# Side-chain replacements in a minibinder against a GNAT domain protein

The target was an acetyltransferase (GNAT) domain-containing protein from Lachnospiraceae.

Target sequence: MKNAIEFRCIRENELGLLKDFLYEAIFIPKGVEPPSRDIVEKPELRVYTDGFGTKSGDNCLVAIHDGKIVGAVWTRIMNENDEEFIMVCEL

Starting minibinder, 70 residues: SRREFPLTPGVSVVAEGRRLTVVDDGPLIRERVRRIPLAPDLALVIEGDKFRHRETGRRLVVPRLRIVPQ

Structure prediction before any mutation:
């Protein structure tokens, strides 16, 4: 009856959305003007999306509701500390 | 309803309504704070909830990204 959230793997032709997902993961307090979307191009943030799919630890699930992507979760292993980053956004 | 989707061994994503949560049953290991100035009156703060993966020992980081007035 109710449409539940479903997950599926991101498709290769959807990988361009990751920068949008990253922007939507940023909490912006009330009364603050949203920053330019270029914020995701800063070196400190590019690490989460650059060349996504080219590293063995890169995985992304998209959350689907009513045939639309309403969220995502993606992972990346950062080799410097062997840390696995897990990013979540809700649209 | 609550739905759980495996992501890697020992780590899942839980969906409840439109809320998505990363679940790991290992202990939290300290946040890390990074502050990146954006403008004289704004910064981007990156915090991380850290977990230790019980099976592999790998560190898992769930970053939290916030705009902070300054």
């Amino acid at each position: 009856m109710k449409n539940a959230i479903e997950f599926r793997c991101i498709r290769e032709n959807e990988l361009g959305l990751l920068k949008d997902f990253l922007y939507e993961a940023i909490f912006i307090p009330k009364g603050v003007e949203p920053p330019s979307r270029d914020i995701v191009e800063k070196p400190e943030l590019r690490v989460y999306t650059d060349g996504f799919g080219t590293k063995s630890g890169d995985n992304c699930l998209v959350a689907i509701h009513d045939g639309k992507i309403v969220g995502a979760v993606w992972t990346r292993i950062m080799n410097e500390n062997d840390e696995e980053f897990i990013m979540v956004c809700e649209l | 309803s609550r739905r759980e989707f495996p992501l890697t061994p020992g780590v899942s994503v839980v969906a409840e309504g439109r809320r998505l949560t990363v679940v790991d049953d290992g202990p939290l290991i300290r946040e890390r704070v990074r502050r990146i100035p954006l403008a004289p009156d704004l910064a981007l703060v990156i915090e991380g909830d850290k977990f230790r993966h019980r099976e592999t020992g790998r560190r898992l980081v769930v970053p939290r990204l916030r705009i902070v007035p300054q």

All structures and effects on binding described here were predicted by computation, not measured.

## Binder strands 1, 4 and 6

The first design, L38F, was computed to bind about as well as the reference, meaning the best design so far, here the starting sequence. In binder strand 4, Leu38 lay against target Ile39 and Lys42. The phenylalanine kept both and reached target Pro35, while binder Arg59 lost its salt bridge to target Glu83. The extra reach brought no net benefit, and leucine stayed.

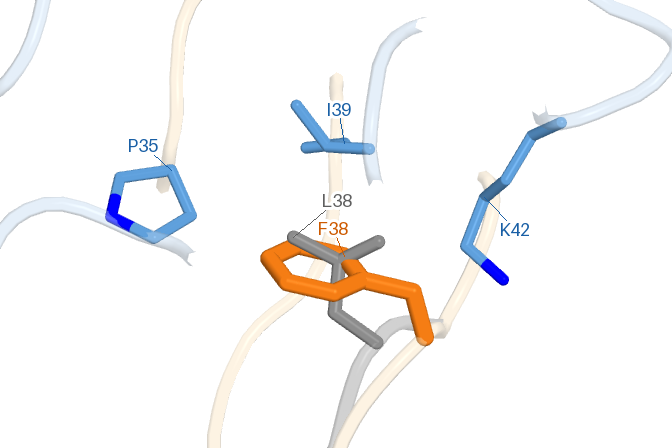
L38F beside target Pro35, Ile39 and Lys42, with the old side chain in gray, the new one in orange and target residues in blue. In every panel, a dashed line is a polar contact in that particular model; the discussion ignores those that don't recur across predictions.

After R3G/G17Q, predicted affinity remained level with the reference. Binder Arg3 had formed a salt bridge with target Glu6 and a hydrogen bond to the backbone of target Ile5. Glycine gave up both, and Gln17, in a binder loop, found no lasting partner. Those polar contacts seemed dispensable, as they often are where water competes for them.

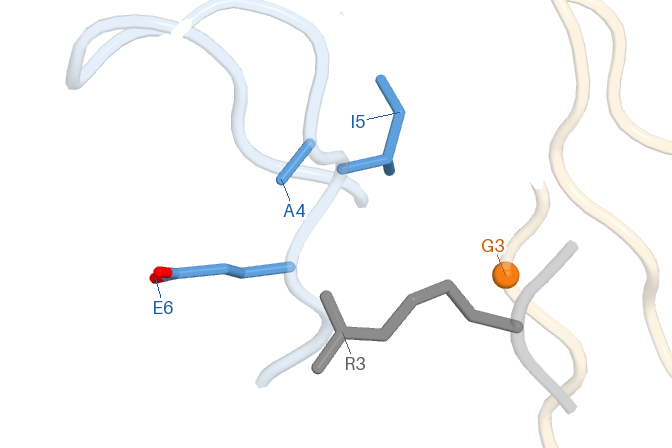
R3G with target Ala4, Ile5 and Glu6.

According to the model, G17Y/V61Y likely had no effect on binding. Binder Tyr17 only grazed target Ile5, as the glycine had. In binder strand 6, Tyr61 lost the valine's contact with target Glu83 but kept Phe85 and the backbone hydrogen bonds to Glu84 and Ile86. This pairing of binder and target strands apparently tolerated a ring without profiting from it.

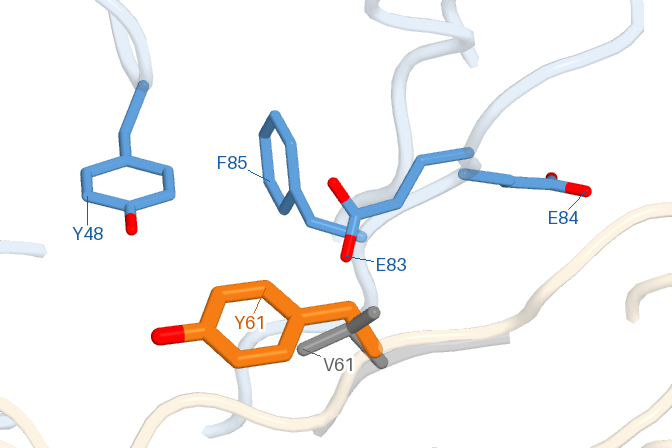
V61Y with target Tyr48, Glu83, Glu84 and Phe85.

For the R3M/L7W design, predicted affinity held steady. In binder strand 1, Met3 traded the arginine's polar contacts for packing against target Ile5 and Phe7. Binder Trp7 covered the same target residues as leucine: Leu61, Val73, Thr75 and Ile86. Meanwhile binder Phe5, Val13 and Leu20 came away from target Phe7, so gains and losses may have cancelled. The starting sequence remained the reference.

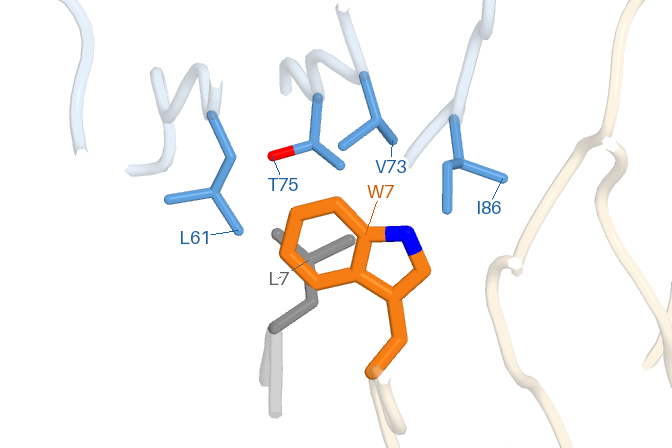
L7W with target Leu61, Val73, Thr75 and Ile86.

## Target Phe7 and the strand around Met87

A15V/P63V, within the binding region, was predicted to favor binding and became the reference. Binder Val15 touched target Phe7, as alanine had. Binder Pro63 had rested on target Tyr48, Phe85 and Met87, whereas valine met Tyr48, Met87 and Cys89 and added a backbone hydrogen bond with target Val88. Proline lacks an amide hydrogen and fits poorly in a regular β-strand, so valine plausibly improved the pairing between the chains.

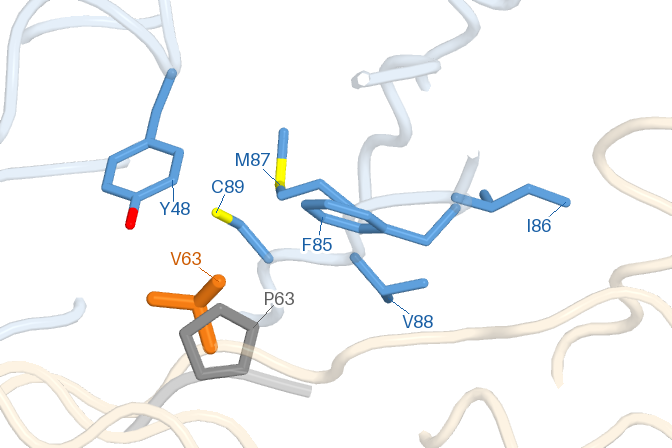
P63V with target Tyr48 and the strand from Phe85 to Cys89.

Computed against this new reference, V15A was flat for binding. Either side chain at binder position 15 reached target Phe7. Because this design differed from the start only by P63V, it pointed to Val63 as the source of the preceding gain. The reference kept both valines.

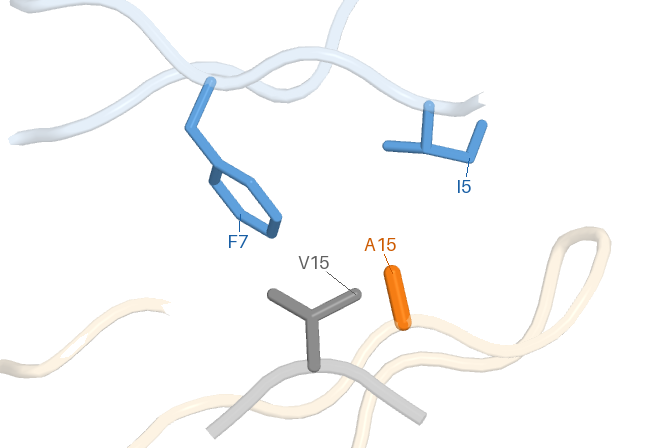
V15A with target Ile5 and Phe7.

## Along binder strand 6

After I67F, the binder showed a large predicted loss in affinity. Binder Ile67 had sat against Ile26 and Pro29 in a target loop. The ring kept Ile26 and the backbone bond to target Phe27, but left Pro29 for target Ile28, Pro35 and Ile39. Farther off, binder Leu20 and Val22 lost target Gly71 and Val88, respectively. The bulkier group may have shifted how the binder sat, despite touching more locally.

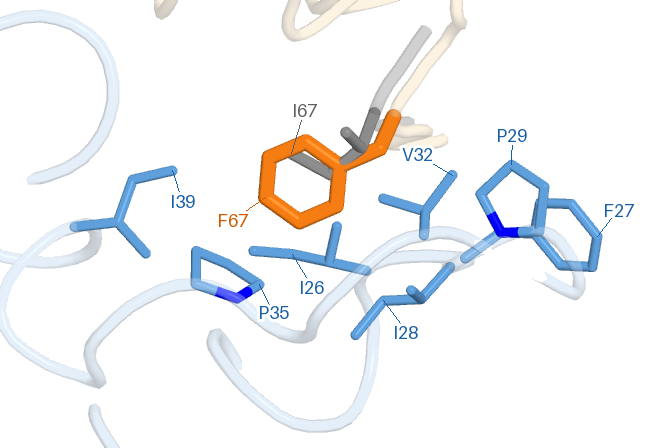
I67F with target Ile26, Phe27, Ile28, Pro29, Val32, Pro35 and Ile39.

The model indicated that R58F/V61A likely diminished binding sharply. Binder Arg58 had formed a salt bridge with target Glu84, which phenylalanine exchanged for packing on Ile77 and Glu83. Binder Ala61 lost the valine's contact with target Phe85 and its backbone bond to Val88, keeping the one to Ile86. Either the missing charge or the smaller side chain could have been responsible.

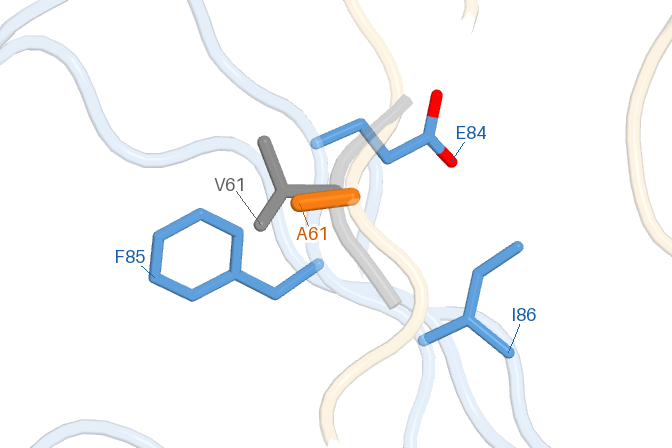
V61A with target Glu84, Phe85 and Ile86.

## Around target Leu45

L38K/I46Y was computed to be strongly negative for binding. In the reference, binder Leu38 lay on target Ile39 and Lys42, and binder Ile46 on target Leu45. The new design could not be placed reliably on the target, leaving no contacts to interpret. A positive charge near target Lys42 or crowding at Leu45 might have hurt, but both are conjecture.

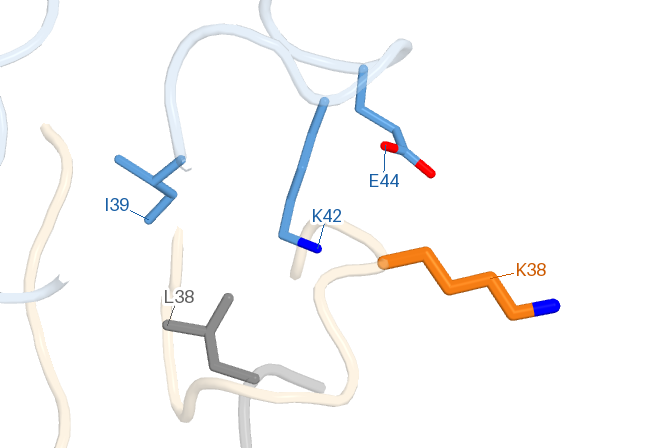
L38K laid onto the earlier design's pose, with target Ile39, Lys42 and Glu44.

After L20I/L65F, expected affinity was on a par with the reference, and neither replacement was kept. Binder Ile20 held target Phe7 but lost Gly71 and Ala72. Binder Phe65 retained the leucine's contacts with target Leu22, Ile26 and Leu45 and its backbone bond to Phe27, adding Tyr48 and Cys89. There seemed to be room for a ring here, although opposing effects at the two positions could not be excluded.

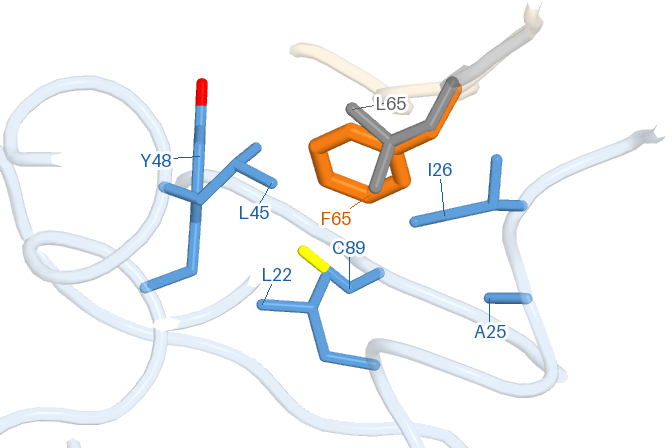
L65F with target Leu22, Ala25, Ile26, Leu45, Tyr48 and Cys89.

## The face and edge of the target sheet

By the model's account, F5E/V15A likely enhanced binding, and both replacements were carried forward. Binder Glu5 lay against target Phe7, as phenylalanine had, and binder Ala15 touched target Ile5 as well as Phe7. Binder Arg3 also settled on that ring, and binder Leu7 reached target Ile86. Since V15A alone had been neutral, F5E probably made the difference. Glutamate can pack through its methylenes while leaving its charge in water, but the contacts did not clearly explain its advantage.

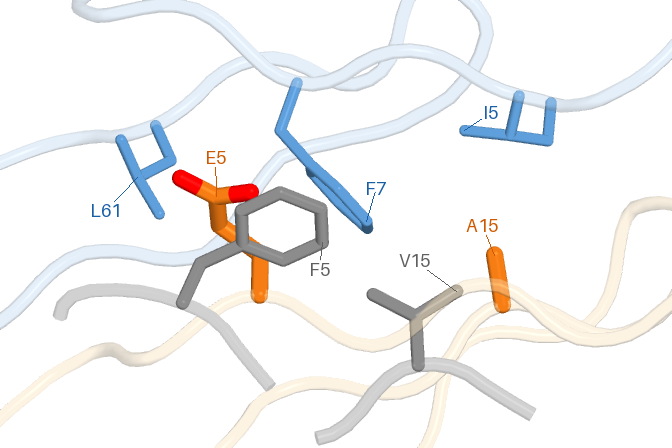
F5E/V15A with target Ile5, Phe7 and Leu61.

For L20Y/I36H, predicted affinity declined steeply. Binder Leu20 had nestled among target Phe7, Ala63, Gly71, Val88 and Glu90, while binder Ile36 leaned on target Glu44. No trustworthy arrangement of the complex emerged for this design. Tyrosine may have been too long or too polar for the leucine's niche, though the histidine could equally have contributed.

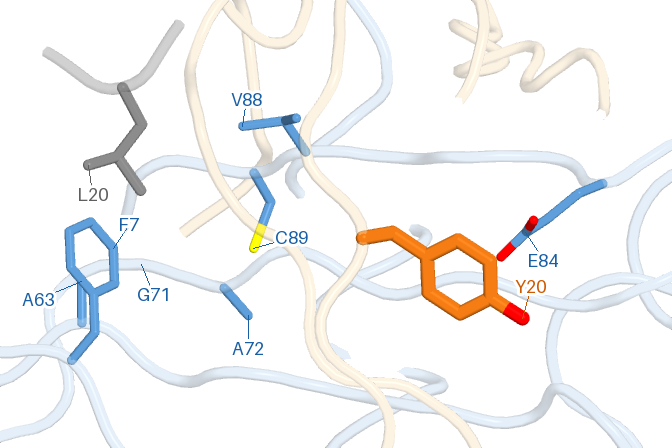
L20Y laid onto the earlier design's pose, with target residues including Phe7, Ala63, Gly71 and Val88.

V61I/V63A, in the binder's pairing strand, was predicted to disfavor binding. Binder Ile61 reproduced the valine's contacts. Binder Ala63 kept its backbone bond to target Ile86 and its contact with Met87, but no longer reached Tyr48 or Phe85. The replacements were not separated, yet this suggested that position 63 needed enough side chain to meet those rings as well as a backbone able to pair.

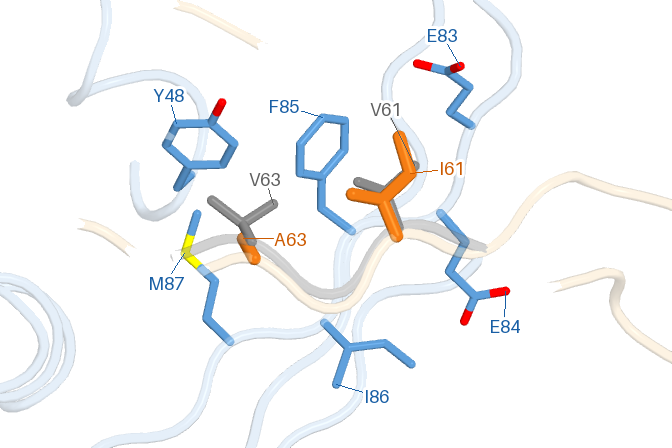
V61I/V63A with target Tyr48 and the strand from Glu83 to Met87.

Computed against the reference, V13W/R58H was negative for binding. Binder Val13 had touched target Phe7 and Val73, and tryptophan spread further, over Leu61 to Ala63, Gly71 and Ala72. Binder His58 made no persistent contact, whereas arginine had lain along target Ile77 and Glu84 and formed a salt bridge with Asp82. The broader hydrophobic coverage either failed to repay that loss or was itself unfavorable.

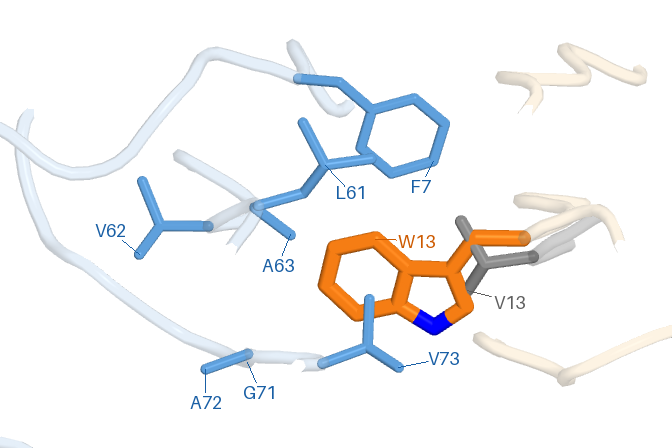
V13W with target Phe7, Leu61 to Ala63 and Gly71 to Val73.

## The target loops at Glu44 and Asp82

After R34K, modelled affinity matched the reference, which kept its arginine. Both side chains at binder position 34 rested against target Glu44, consistent with one long, positively charged residue standing in for another.

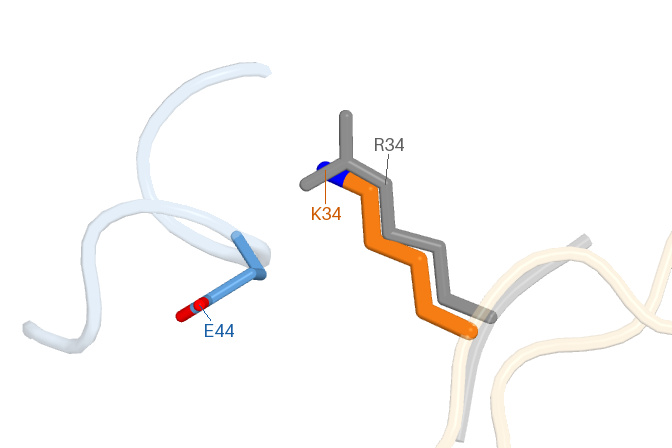
R34K with target Glu44.

The model suggested that L44Q/R58G likely weakened binding. Binder Leu44 had covered target Ile39 and Leu45, and the more polar glutamine held neither. Glycine at binder position 58 gave up the salt bridge to target Asp82 along with the packing on Ile77 and Glu84. With hydrophobic and charged contacts removed together, the cost could not be apportioned.

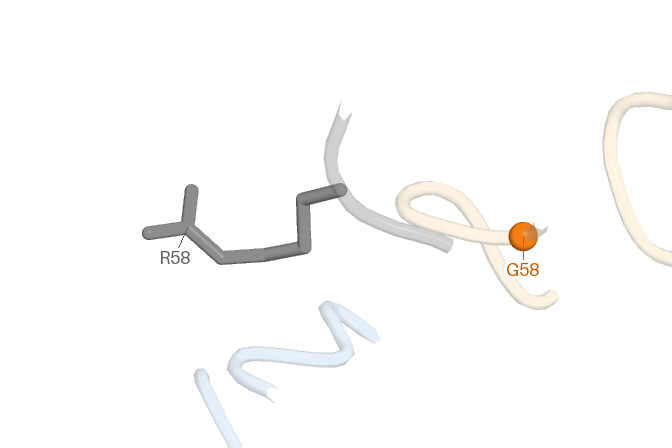
R58G with the old binder laid onto the new pose and no target residue near enough to be drawn.

For E5I/R58Y, predicted affinity fell a long way. Binder Ile5 kept target Phe7 and added Leu61, while binder Tyr58 retained only target Ile77, losing Asp82 and Glu84. Every design lacking binder Arg58 had thus fared worse, which suggested that this acidic stretch preferred a positive partner. Each also carried a second replacement, however, and here the loss of binder Glu5 may have mattered too.

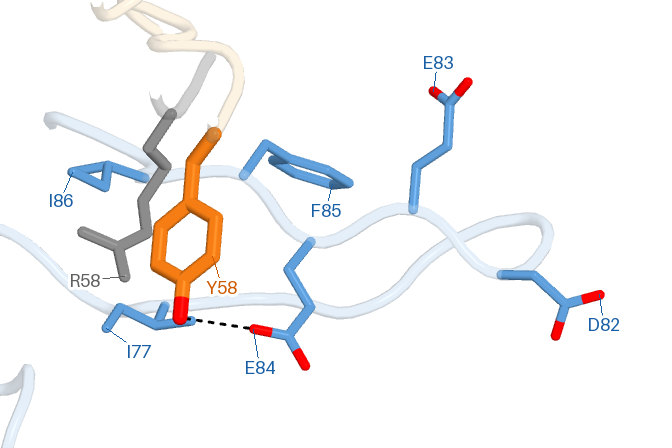
R58Y with target Ile77 and Asp82 to Ile86.

## Binder strand 3 and target Ile86

D24I, at the margin of the binding region, was predicted to favor binding strongly and became the reference. Binder Asp24 had no stable target partner, and isoleucine only brushed target Ile86, too little to explain so large a gain. Elsewhere, binder Leu7 left target Ile86 and reached Asn59, while binder Thr8 met Asn59 and hydrogen-bonded to target Glu84. The effect may have been indirect: isoleucine suits a β-strand better than aspartate, and it removed a charge near a hydrophobic surface.

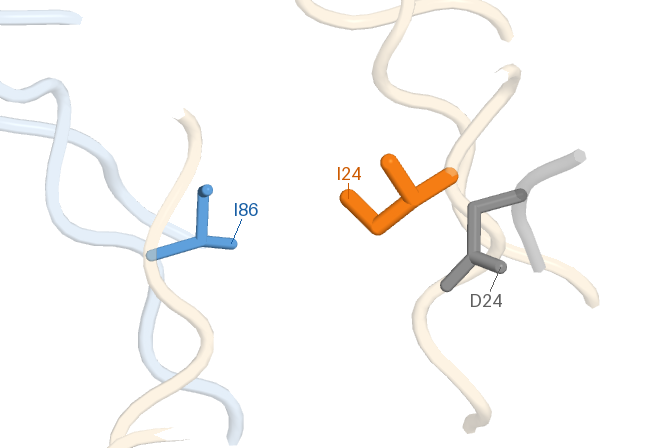
D24I with target Ile86.

## The interface as a whole

The best design carried F5E/D24I/P63V, with position 15 back at alanine. It ranked far above the start in predicted binding, and its interface was modelled with confidence.

Final sequence: SRREEPLTPGVSVVAEGRRLTVVIDGPLIRERVRRIPLAPDLALVIEGDKFRHRETGRRLVVVRLRIVPQ

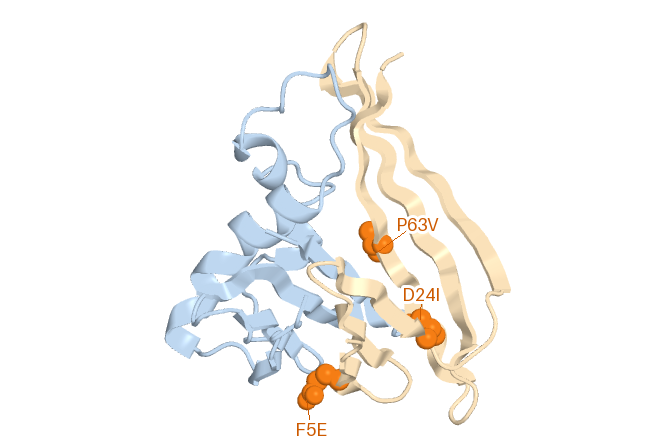
The final complex, with the target in pale blue, the binder in pale orange and the side chains of F5E/D24I/P63V as orange spheres.

The predictions favored a binder whose strand 6 paired with the target backbone in two places: through Arg59, Val61 and Val63 to target Glu84 and Ile86, and through Leu65 and Ile67 to target Phe27. Valine suited binder position 63, allowing that pairing while reaching target Tyr48, Phe85 and Met87. Arginine appeared preferable at binder position 58, facing target Asp82 and Glu84.

Aliphatic side chains supplied much of the remaining modelled interface. Binder Leu7, Val13, Leu20 and Val22 covered the target sheet around Phe7, Val73 and Val88, while binder Leu38 and Leu44 met target Ile39 and Leu45. Alongside these, the predictions preferred glutamate at binder position 5 and isoleucine over aspartate at 24.

They argued most directly against proline at binder position 63 and phenylalanine at 67. On the weaker evidence of paired replacements, they also discouraged removing Arg58, shrinking 61 or 63 to alanine, and putting polar or charged groups at 20, 38 or 44. Larger aromatic side chains often touched more of the target, but no design that introduced one was predicted to bind better.